# Interface replacements in a minibinder against D-glycero-alpha-D-manno-heptose 1-phosphate guanylyltransferase

A site built from loops and helices asks a binder to cover nonpolar side chains while providing partners for exposed backbone and nearby charges. This site on D-glycero-alpha-D-manno-heptose 1-phosphate guanylyltransferase posed that problem, with leucines, alanines and prolines lying among arginines and aspartates.

Target sequence: MGVNMPRTAMVFAAGLGRRMRPLSESMPKPLLRVAGQPILDHVLDRLEACGVQQVVVNAHWRPDDIHAALAARRAAHRGPVTIEQPEPALLETGGSAAAALRAGQLGPGPFFLLNGDAMWLNGPVPALRRLAAAFDPERMDAMLLLGAMTRAVGEVGHGDFAVNAHGVPRRPRTGEITPYVFTGVQIVSPALFDGAPEGGFSMNRLWDRAMAAGRLGVIVHDSLWFHLSRPADIDAAERVLHSALNPDSDNDI

Starting 64-residue minibinder: MSEREELRRLISKLAGIDFSNDPMRVFKYEEDGSEYFLVIVRDKDGDFYAFIFELKNGKFYLVR

The two are predicted to dock like this:
């Protein structure tokens, strides 16, 4: 029996990318290049590869640049189909996804939500397929792909979650360092948005509600992932990925 | 079979993808007395995969 893959997704490309300054002053963060193409193109290529047919891409900071990047993909006949969601005011991630859902552009089944700067290396099974296979809308409203700090490329902070022996996530306590960071990759059901606030809000609000109800799932990514927060993180990612193209360096670590 | 050839065979089997002629990099390292291998490969579509193995008693074991 095959995995029932989502047919729709949203990619968040509206953020200001303040910590990527000065790089983010001249272009949106998802358009910064890693391994020969914009991060946004890596994200869209991976969504297409797993069978996603329609992707909503929001825009706020430099929306003409996002438009041009998506138009270039369409001109090159690269899928998936994209729908632009211009946001004159920031809606944050939850507000943006709720708006796309109300517009009928996501669902009716589960859908992916990806940060526009999400970047990871696949293990034996692609991460998006792992999420879809593990997601059960009867038991959860959302499932997050968490990255272990020990598998991160780039500097990471104090962590976003701890996970107990039964796979149940919790938030860090004040001052606590926890071993897992949200990678920017998640699968959610439309039911997660029942009763969601109007206007702008963070997905954290819906995750916290789901977690309190025992309906937030997590899986830990089984390979390397990239924390792309600052310009030095781009350099670190390039060193890892560029080295993979040089077969003469078998003993470099 | 060389370590490189064996690792390429293992990752191809694990992923169900023929990586026979794809660029592959192998990083060897030690941690806490154990020997590890990080294997990174770029497939024909330009996508990247990475696998971590522990070498124990002459055999490679995938680290999850």
């Amino acid at each position: 029996m095959g995995v029932n893959m989502p047919r729709t997704a949203m990619v968040f490309a509206a953020g200001l990318g303040r910590r990527m300054r000065p790089l983010s002053e001249s272009m949106p963060k998802p358009l910064l290049r890693v391994a020969g193409q914009p991060i946004l193109d890596h994200v869209l290529d991976r969504l297409e590869a797993c069978g996603v047919q329609q992707v909503v891409v929001n825009a706020h900071w430099r929306p003409d640049d996002i438009h041009a990047a998506l138009a270039a993909r369409r001109a090159a006949h690269r899928g998936p189909v994209t729908i632009e969601q211009p946001e004159p005011a920031l809606l944050e991630t939850g507000g943006s996804a709720a708006a796309a859902l109300r517009a009928g552009q996501l669902g009716p089944g589960p859908f992916f939500l990806l940060n526009g700067d999400a970047m990871w290396l696949n293990g034996p099974v692609p991460a998006l397929r792992r999420l879809a296979a593990a997601f059960d809308p009867e038991r959860m409203d959302a499932m997050l792909l968490l990255g272990a700090m020990t598998r991160a490329v780039g500097e990471v902070g104090h962590g976003d979650f701890a996970v107990n022996a039964h796979g149940v996530p919790r938030r860090p306590r004040t001052g606590e360092i926890t071993p897992y960071v949200f990678t920017g990759v998640q699968i959610v059901s439309p039911a997660l948005f029942d009763g969601a606030p109007e206007g702008g809000f963070s997905m954290n609000r819906l995750w916290d509600r789901a977690m309190a109800a025992g309906r937030l799932g997590v899986i830990v990514h089984d390979s390397l992932w990239f924390h792309l927060s600052r310009p030095a993180d781009i350099d670190a990612a390039e060193r890892v990925l560029h080295s993979a193209l040089n077969p003469d360096s078998d003993n470099d670590i | 079979m060389s370590e490189r050839e064996e690792l390429r065979r293992l990752i191809s089997k694990l992923a169900g993808i023929d990586f026979s002629n794809d660029p592959m990099r192998v990083f060897k390292y030690e941690e806490d007395g154990s020997e590890y291998f990080l294997v990174i490969v770029r497939d024909k579509d330009g996508d990247f995969y990475a696998f971590i193995f522990e070498l124990k008693n002459g055999k490679f074991y995938l680290v999850r």

All structures and binding outcomes described here were computational predictions, and none came from an assay.

In the starting model, binder strand 3 paired with the backbone of target N122 through F48 and A50. Helix 1 rested against target P124, while strands 1 and 2 met the target helix bearing S243 and A244. Each variant was made from, and compared with, the best design up to that point, termed the reference.

## The sheet face and its borders

When I40H was modeled in binder strand 2, the complex was predicted to be strongly destabilized. I40 had rested on target A244, but the variant could not be placed reliably, leaving its contacts unknown. A polar imidazole may have been a poor match for this nonpolar spot. The starting design remained the reference.

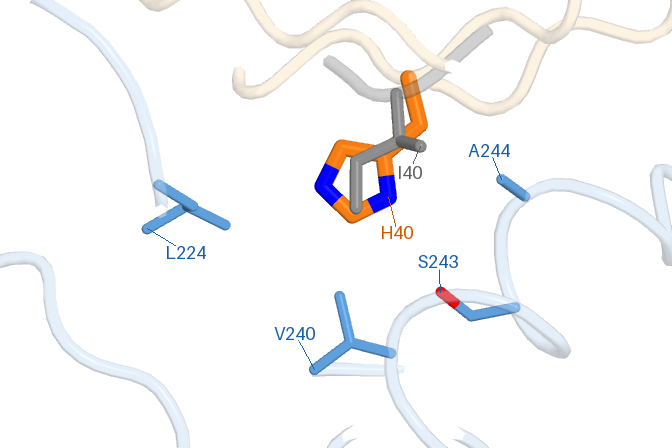
I40H is shown with target L224, V240, S243 and A244, with the old side chain gray, the new one orange and target residues blue. Dashes in these pictures mark polar contacts in a single prediction; some don't hold up in repeat predictions, and the text doesn't count them.

The binder bearing L14I in helix 1 and V26R in strand 1 was predicted to perform like the reference. I14 still covered target P124, and R26 formed a salt bridge with target D250, which valine had only grazed. Binder R4 gained a hydrogen bond, while A15 and R25 lost contacts. Gains and losses may have canceled, and neither replacement was kept.

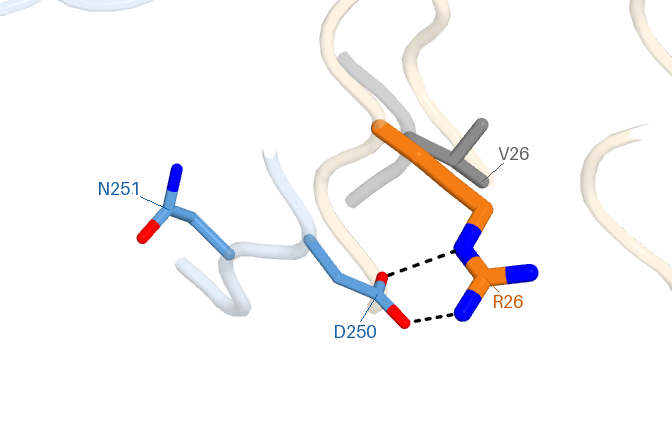
V26R is shown with target D250 and N251.

The computed effect on affinity of M24R in strand 1 with A50S in strand 3 was detrimental. M24 had only brushed target P247, whereas R24 lay against target A244 and L245 and hydrogen-bonded to the A244 backbone. S50 retained alanine's contacts and added hydrogen bonds to target S223 and the L224 backbone. Burying a hydroxyl between target L121 and L224 may have cost more than those bonds returned, although neither replacement was tested alone. Both were discarded.

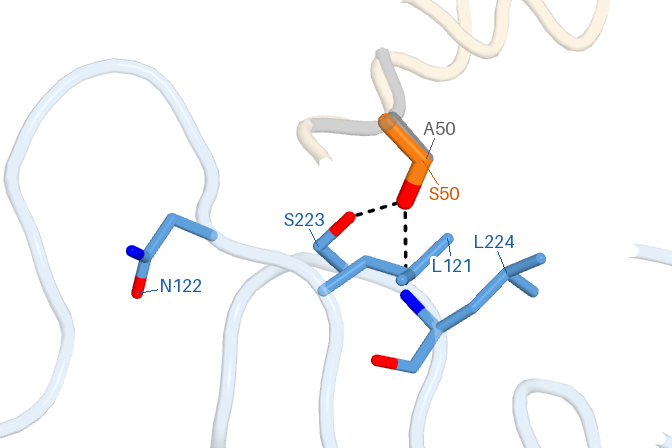
A50S is shown with target L121, N122, S223 and L224.

## The binder's loops and strand 4

For the D22E variant, predicted affinity rose relative to the reference. Neither aspartate nor glutamate at this loop position made a persistent contact with the target. Elsewhere, binder R4 gained a salt bridge to target D248, and binder R25 lost its contact with target S249. These indirect changes did not clearly explain the gain. D22E was carried forward in the new reference.

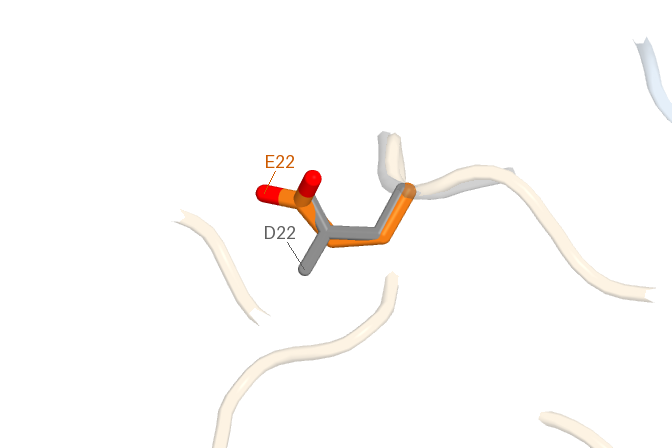
D22E is shown, with no target residue close enough to be drawn.

Adding L62W in strand 4 and R64P at the C terminus was predicted to make binding much tighter. L62 had scarcely reached target P124, whereas the broad indole of W62 lay against both P124 and target D222. P64 preserved the hydrogen bond from the binder backbone to target R151. Greater burial by tryptophan and a stiffer terminus were both plausible contributors, but their shares could not be separated. Both replacements joined D22E in the reference.

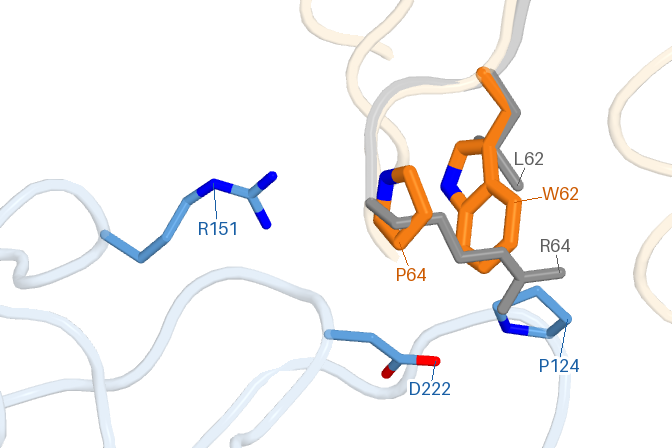
L62W and R64P are shown with target P124, R151 and D222.

## Strand 3 and the neighboring nonpolar surface

The variant combining I40V with F48W, modeled with the target, seemed no different as a binder. In the reference, I40 touched target L121 and A244, and the shorter valine reached only L121. W48 occupied the same pocket as phenylalanine, formed by target A35, L121, L241, A244 and L245, and its backbone still bonded to target R46 and N122. Nonpolar coverage apparently remained sufficient, and the reference was unchanged.

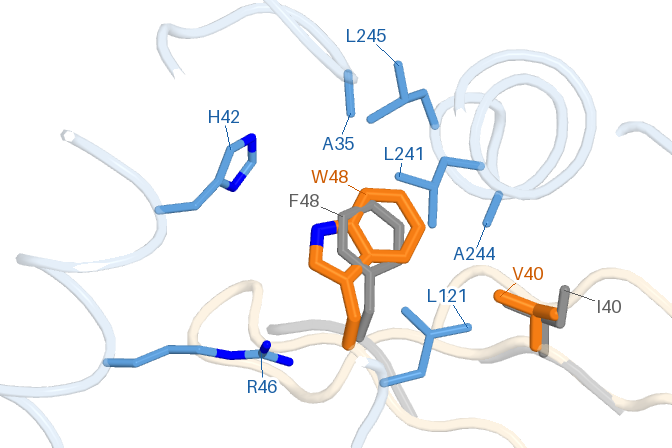
I40V and F48W are shown with target A35, H42, R46, L121, L241, A244 and L245.

When L14A and F48E were modeled together, the predicted complex was greatly destabilized. A14 still touched target P124. E48 kept its backbone hydrogen bonds but, of the pocket residues, contacted only target L121. Placing a carboxylate in nonpolar surroundings was a likely penalty, though the smaller side chain at binder position 14 may have contributed. New hydrogen bonds from binder R25 to the target backbone did not compensate, and the pair was dropped.

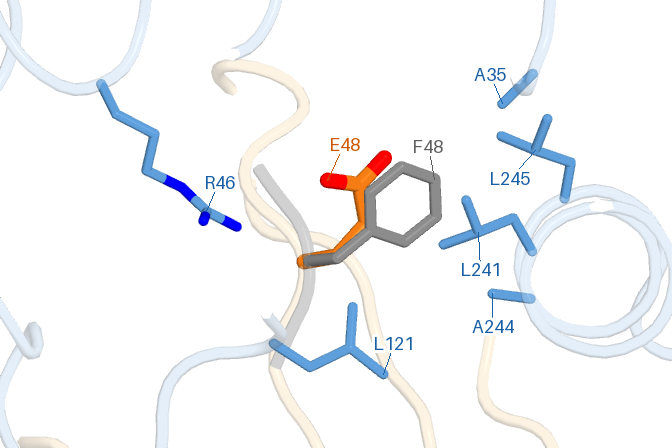
F48E is shown with target A35, R46, L121, L241, A244 and L245.

The binder bearing F27I in strand 1 and F48W matched the reference in the predictions and was not adopted. Binder position 27 had no lasting target contact before or after. W48 retained target L121, L241 and L245 but lost A35 and A244, and binder A50 lost contact with target L224. Some rearrangement of this packing thus appeared tolerable.

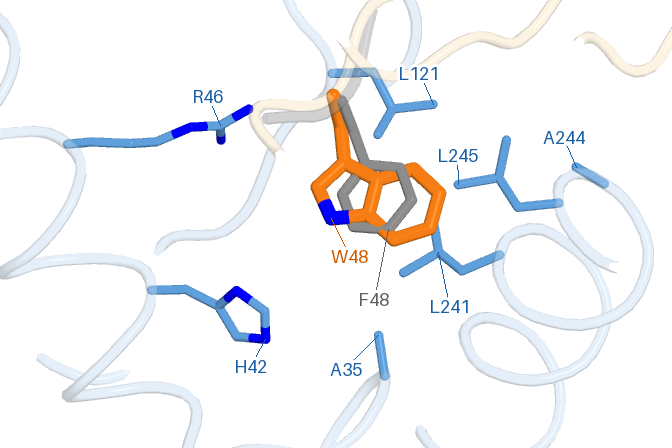
F48W is shown with target A35, H42, R46, L121, L241, A244 and L245.

For F48W alone, no appreciable effect on affinity was expected. The indole met target L121 and L241, giving up the rest of the pocket while the backbone hydrogen bonds persisted. Binder R4 and R25 gained polar contacts with target D250 and S249, respectively. The larger ring seemed to offer no advantage of its own, so F48 stayed.

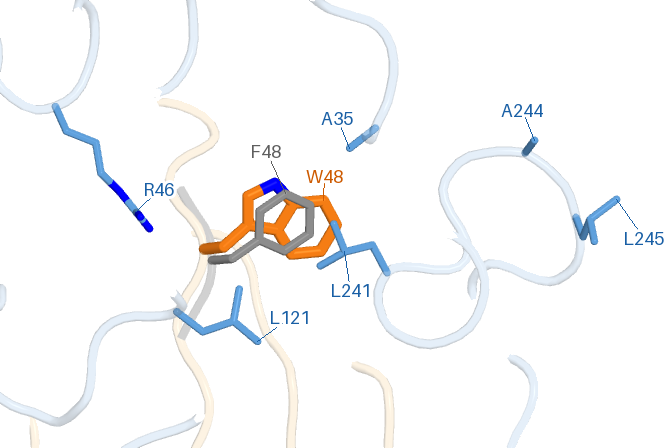
F48W is shown with target A35, R46, L121, L241, A244 and L245.

For the A50M variant, computed affinity fell. Methionine preserved alanine's backbone bonds and its packing against target L121 and L224, and also touched target S223. However, binder L38 lost its contact with L224, suggesting that the longer side chain crowded a neighbor. Together with the serine-containing variant, this pointed to a snug site suited to alanine, which was retained.

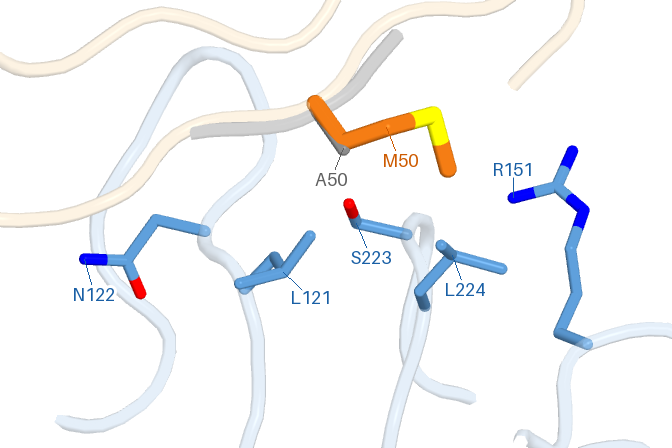
A50M is shown with target L121, N122, R151, S223 and L224.

## The target's acidic tail and P124 loop

Adding R25N in strand 1 and F51Q in strand 3 was expected to make binding much weaker. In the reference, R25 formed salt bridges with target D250 and D252. N25 exchanged these for hydrogen bonds to target S243 and the V240 backbone. F51 had covered target G123 and P124, but Q51 met only P124. Binder A15 also left P124, and binder V26 and K28 left target I253. Lost charge pairing and lost aromatic coverage could each have mattered, and neither replacement was kept.

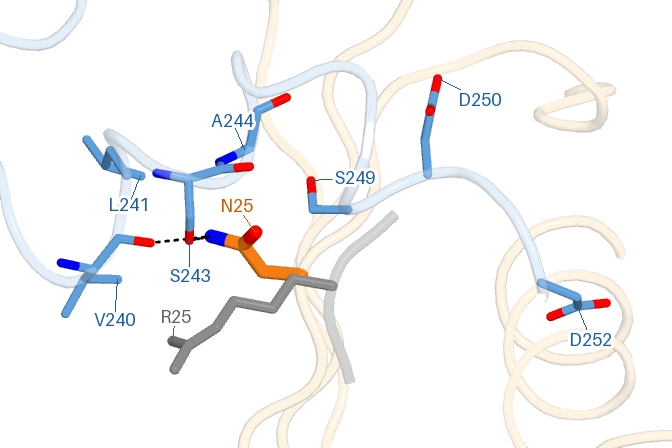
R25N is shown with target V240, L241, S243, A244, S249, D250 and D252.

The R25Q and W62N variant, modeled in the complex, appeared to be a much weaker binder. Neutral Q25 lay against target S243 and A244 without arginine's salt bridges, and N62 gave up tryptophan's hold on target P124 and D222. Binder V26, K28 and F37 all lost target I253. A new salt bridge from binder R4 to target D250 did not rescue the variant, which was rejected with the cause again unassigned between the replacements.

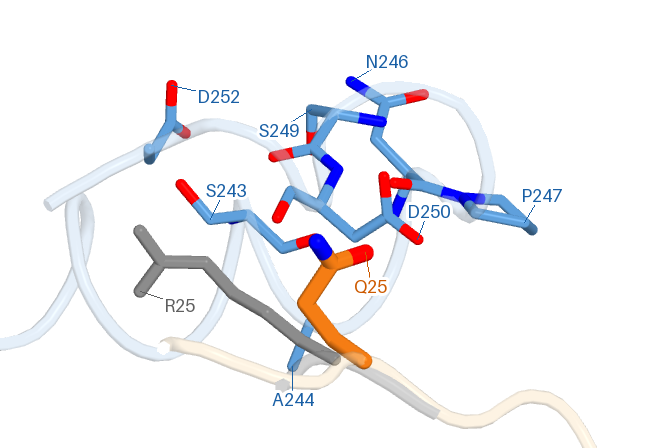
R25Q is shown with target S243, A244, N246, P247, S249, D250 and D252.

## The L121 pocket and its rim

When R42K in strand 2 and F48L were modeled, the predicted stability of the complex was essentially unaffected. K42 kept target L245 but lost A244. L48 preserved the backbone bonds while touching only target L121 in the pocket. Because glutamate had made the same contacts in a far poorer variant, nonpolar character may have mattered more here than the extent of contact. The reference stood.

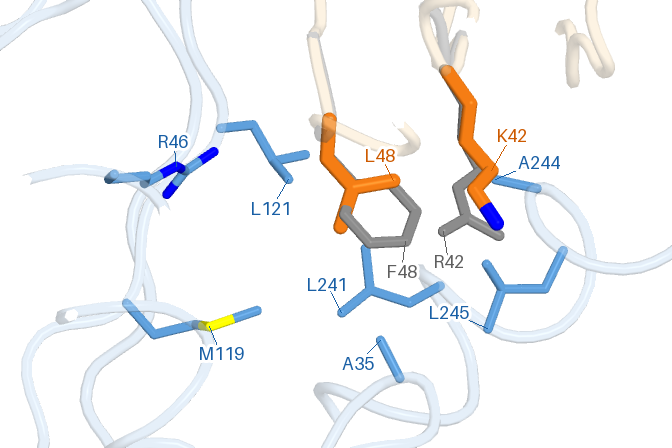
R42K and F48L are shown with target A35, R46, M119, L121, L241, A244 and L245.

The binder bearing A15S in helix 1 and F48M performed about as well as the reference in the calculations. Serine stayed against target P124, and M48 held target L121 and L245 with its backbone bonds intact. Binder R25 and K28 lost packing against target S243 and I253, respectively. A flexible nonpolar chain seemed an adequate substitute for the ring, but the pair was not carried forward.

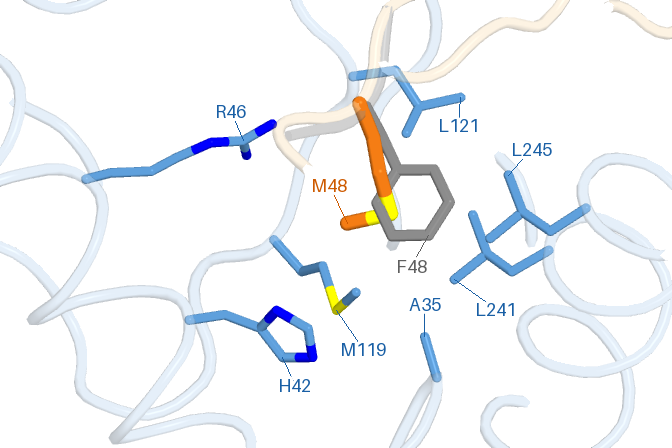
F48M is shown with target A35, H42, R46, M119, L121, L241 and L245.

The predicted effect on affinity of I40W with P64T was severely detrimental. W40 kept target A244 but traded L121 for V240. T64 lay against target R151 and bonded to the target D222 backbone, while the backbone bonds from binder positions 63 and 64 to R151 disappeared. An oversized ring at position 40 would fit the histidine and valine results, although the rearranged terminus was an equally possible cause. Both were discarded.

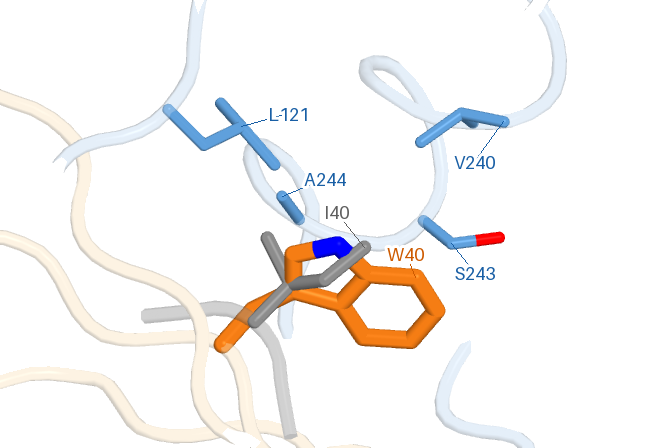
I40W is shown with target L121, V240, S243 and A244.

## The interface margins and strand 3

For the variant with R4K in helix 1 and F51Y, modeled affinity fell. K4 formed a salt bridge to target D250, where R4 had lacked a stable partner in the reference. Y51 covered target G123 and P124 as phenylalanine had, but binder D47 lost its hydrogen bond to target N122. The contacts offered no clear explanation, though the added hydroxyl may have been costly to desolvate. The reference was retained.

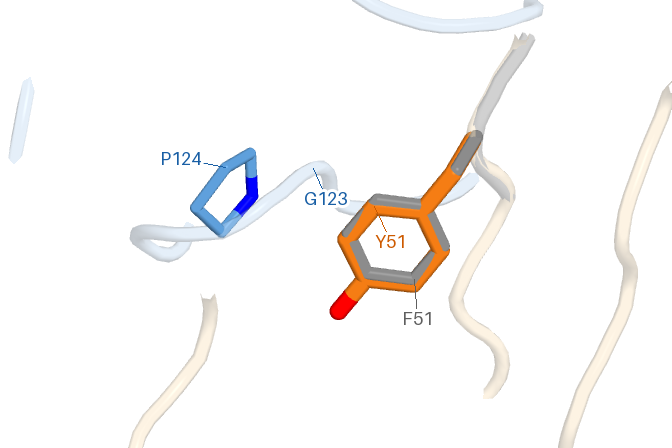
F51Y is shown with target G123 and P124.

Adding V26I was predicted to leave binding about the same. Valine had rested on target I253, which isoleucine only skimmed despite its extra carbon. Binder K28 and F37 also lost I253, and binder R25 lost target S243. Packing against the target's terminal residue therefore seemed dispensable. V26 remained in the reference.

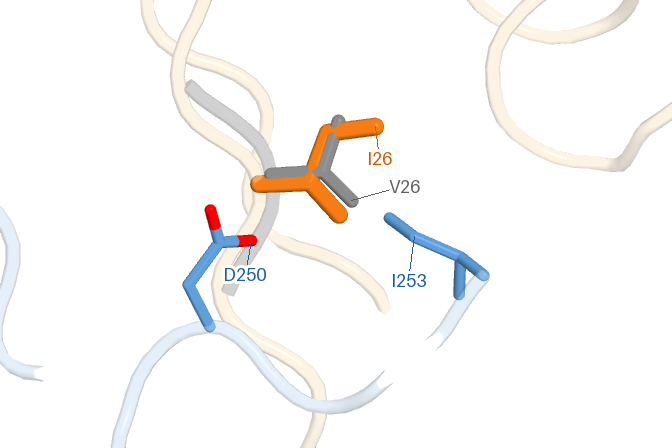
V26I is shown with target D250 and I253.

The V26N and F48I variant, modeled with the target, seemed a weaker binder. N26 left target I253 and made only glancing contact with target D252. I48, like leucine, met only target L121 in the pocket and stayed paired with target N122, but it lost the backbone bond to target R46. Branching close to the backbone may have disturbed that geometry, although the polar residue in strand 1 could also have been responsible. Neither was adopted.

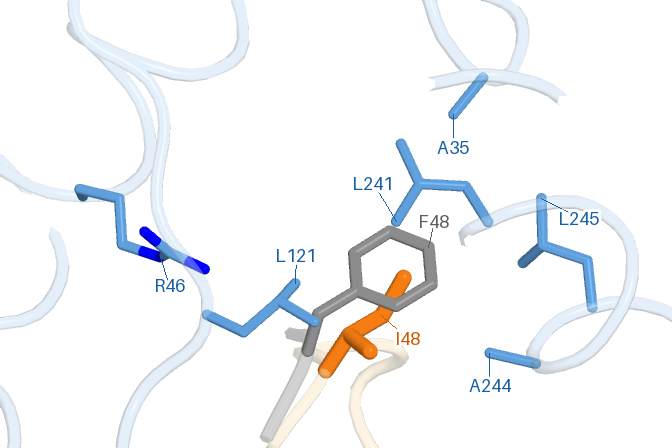
F48I is shown with target A35, R46, L121, L241, A244 and L245.

## The interface as a whole

The best design carried D22E, L62W and R64P. It was predicted to bind far better than the starting design, and its interface was modeled with confidence.

Final sequence: MSEREELRRLISKLAGIDFSNEPMRVFKYEEDGSEYFLVIVRDKDGDFYAFIFELKNGKFYWVP

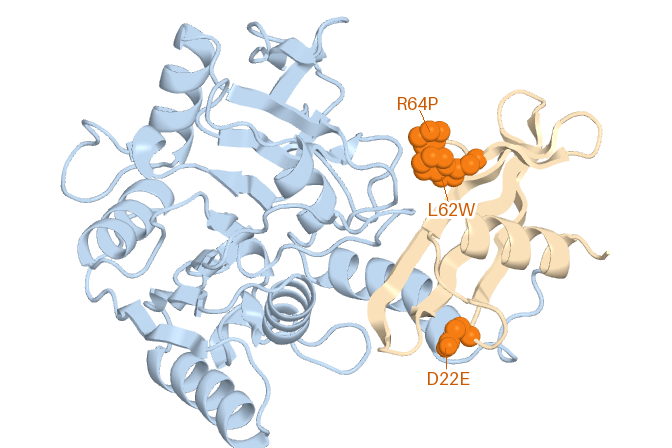
The whole final complex is shown with the target pale blue, the binder pale orange and side chains that differ from the start as orange spheres.

The predictions favored a binder whose strand 3 paired with the backbone of target N122, surrounded by nonpolar side chains of suitable size. Binder position 48 accepted phenylalanine, tryptophan, leucine or methionine, position 40 suited isoleucine or valine, and position 50 did best with alanine. Around target P124, the favored arrangement used binder F51 and W62, with P64 presenting its backbone to target R151. Binder R25 supplied a positive charge for target D250 and D252. Support for these four binder residues came only from paired replacements, whereas E22 helped on its own for reasons that remained unclear.

The predictions argued against bulky rings at binder position 40 and larger side chains at 50. With the uncertainty of paired replacements, they also disfavored glutamate or isoleucine at 48, added polarity at 51, and neutral amides at 25 or 62. Extra hydrogen bonds or peripheral salt bridges were not in themselves a reliable route to tighter predicted binding.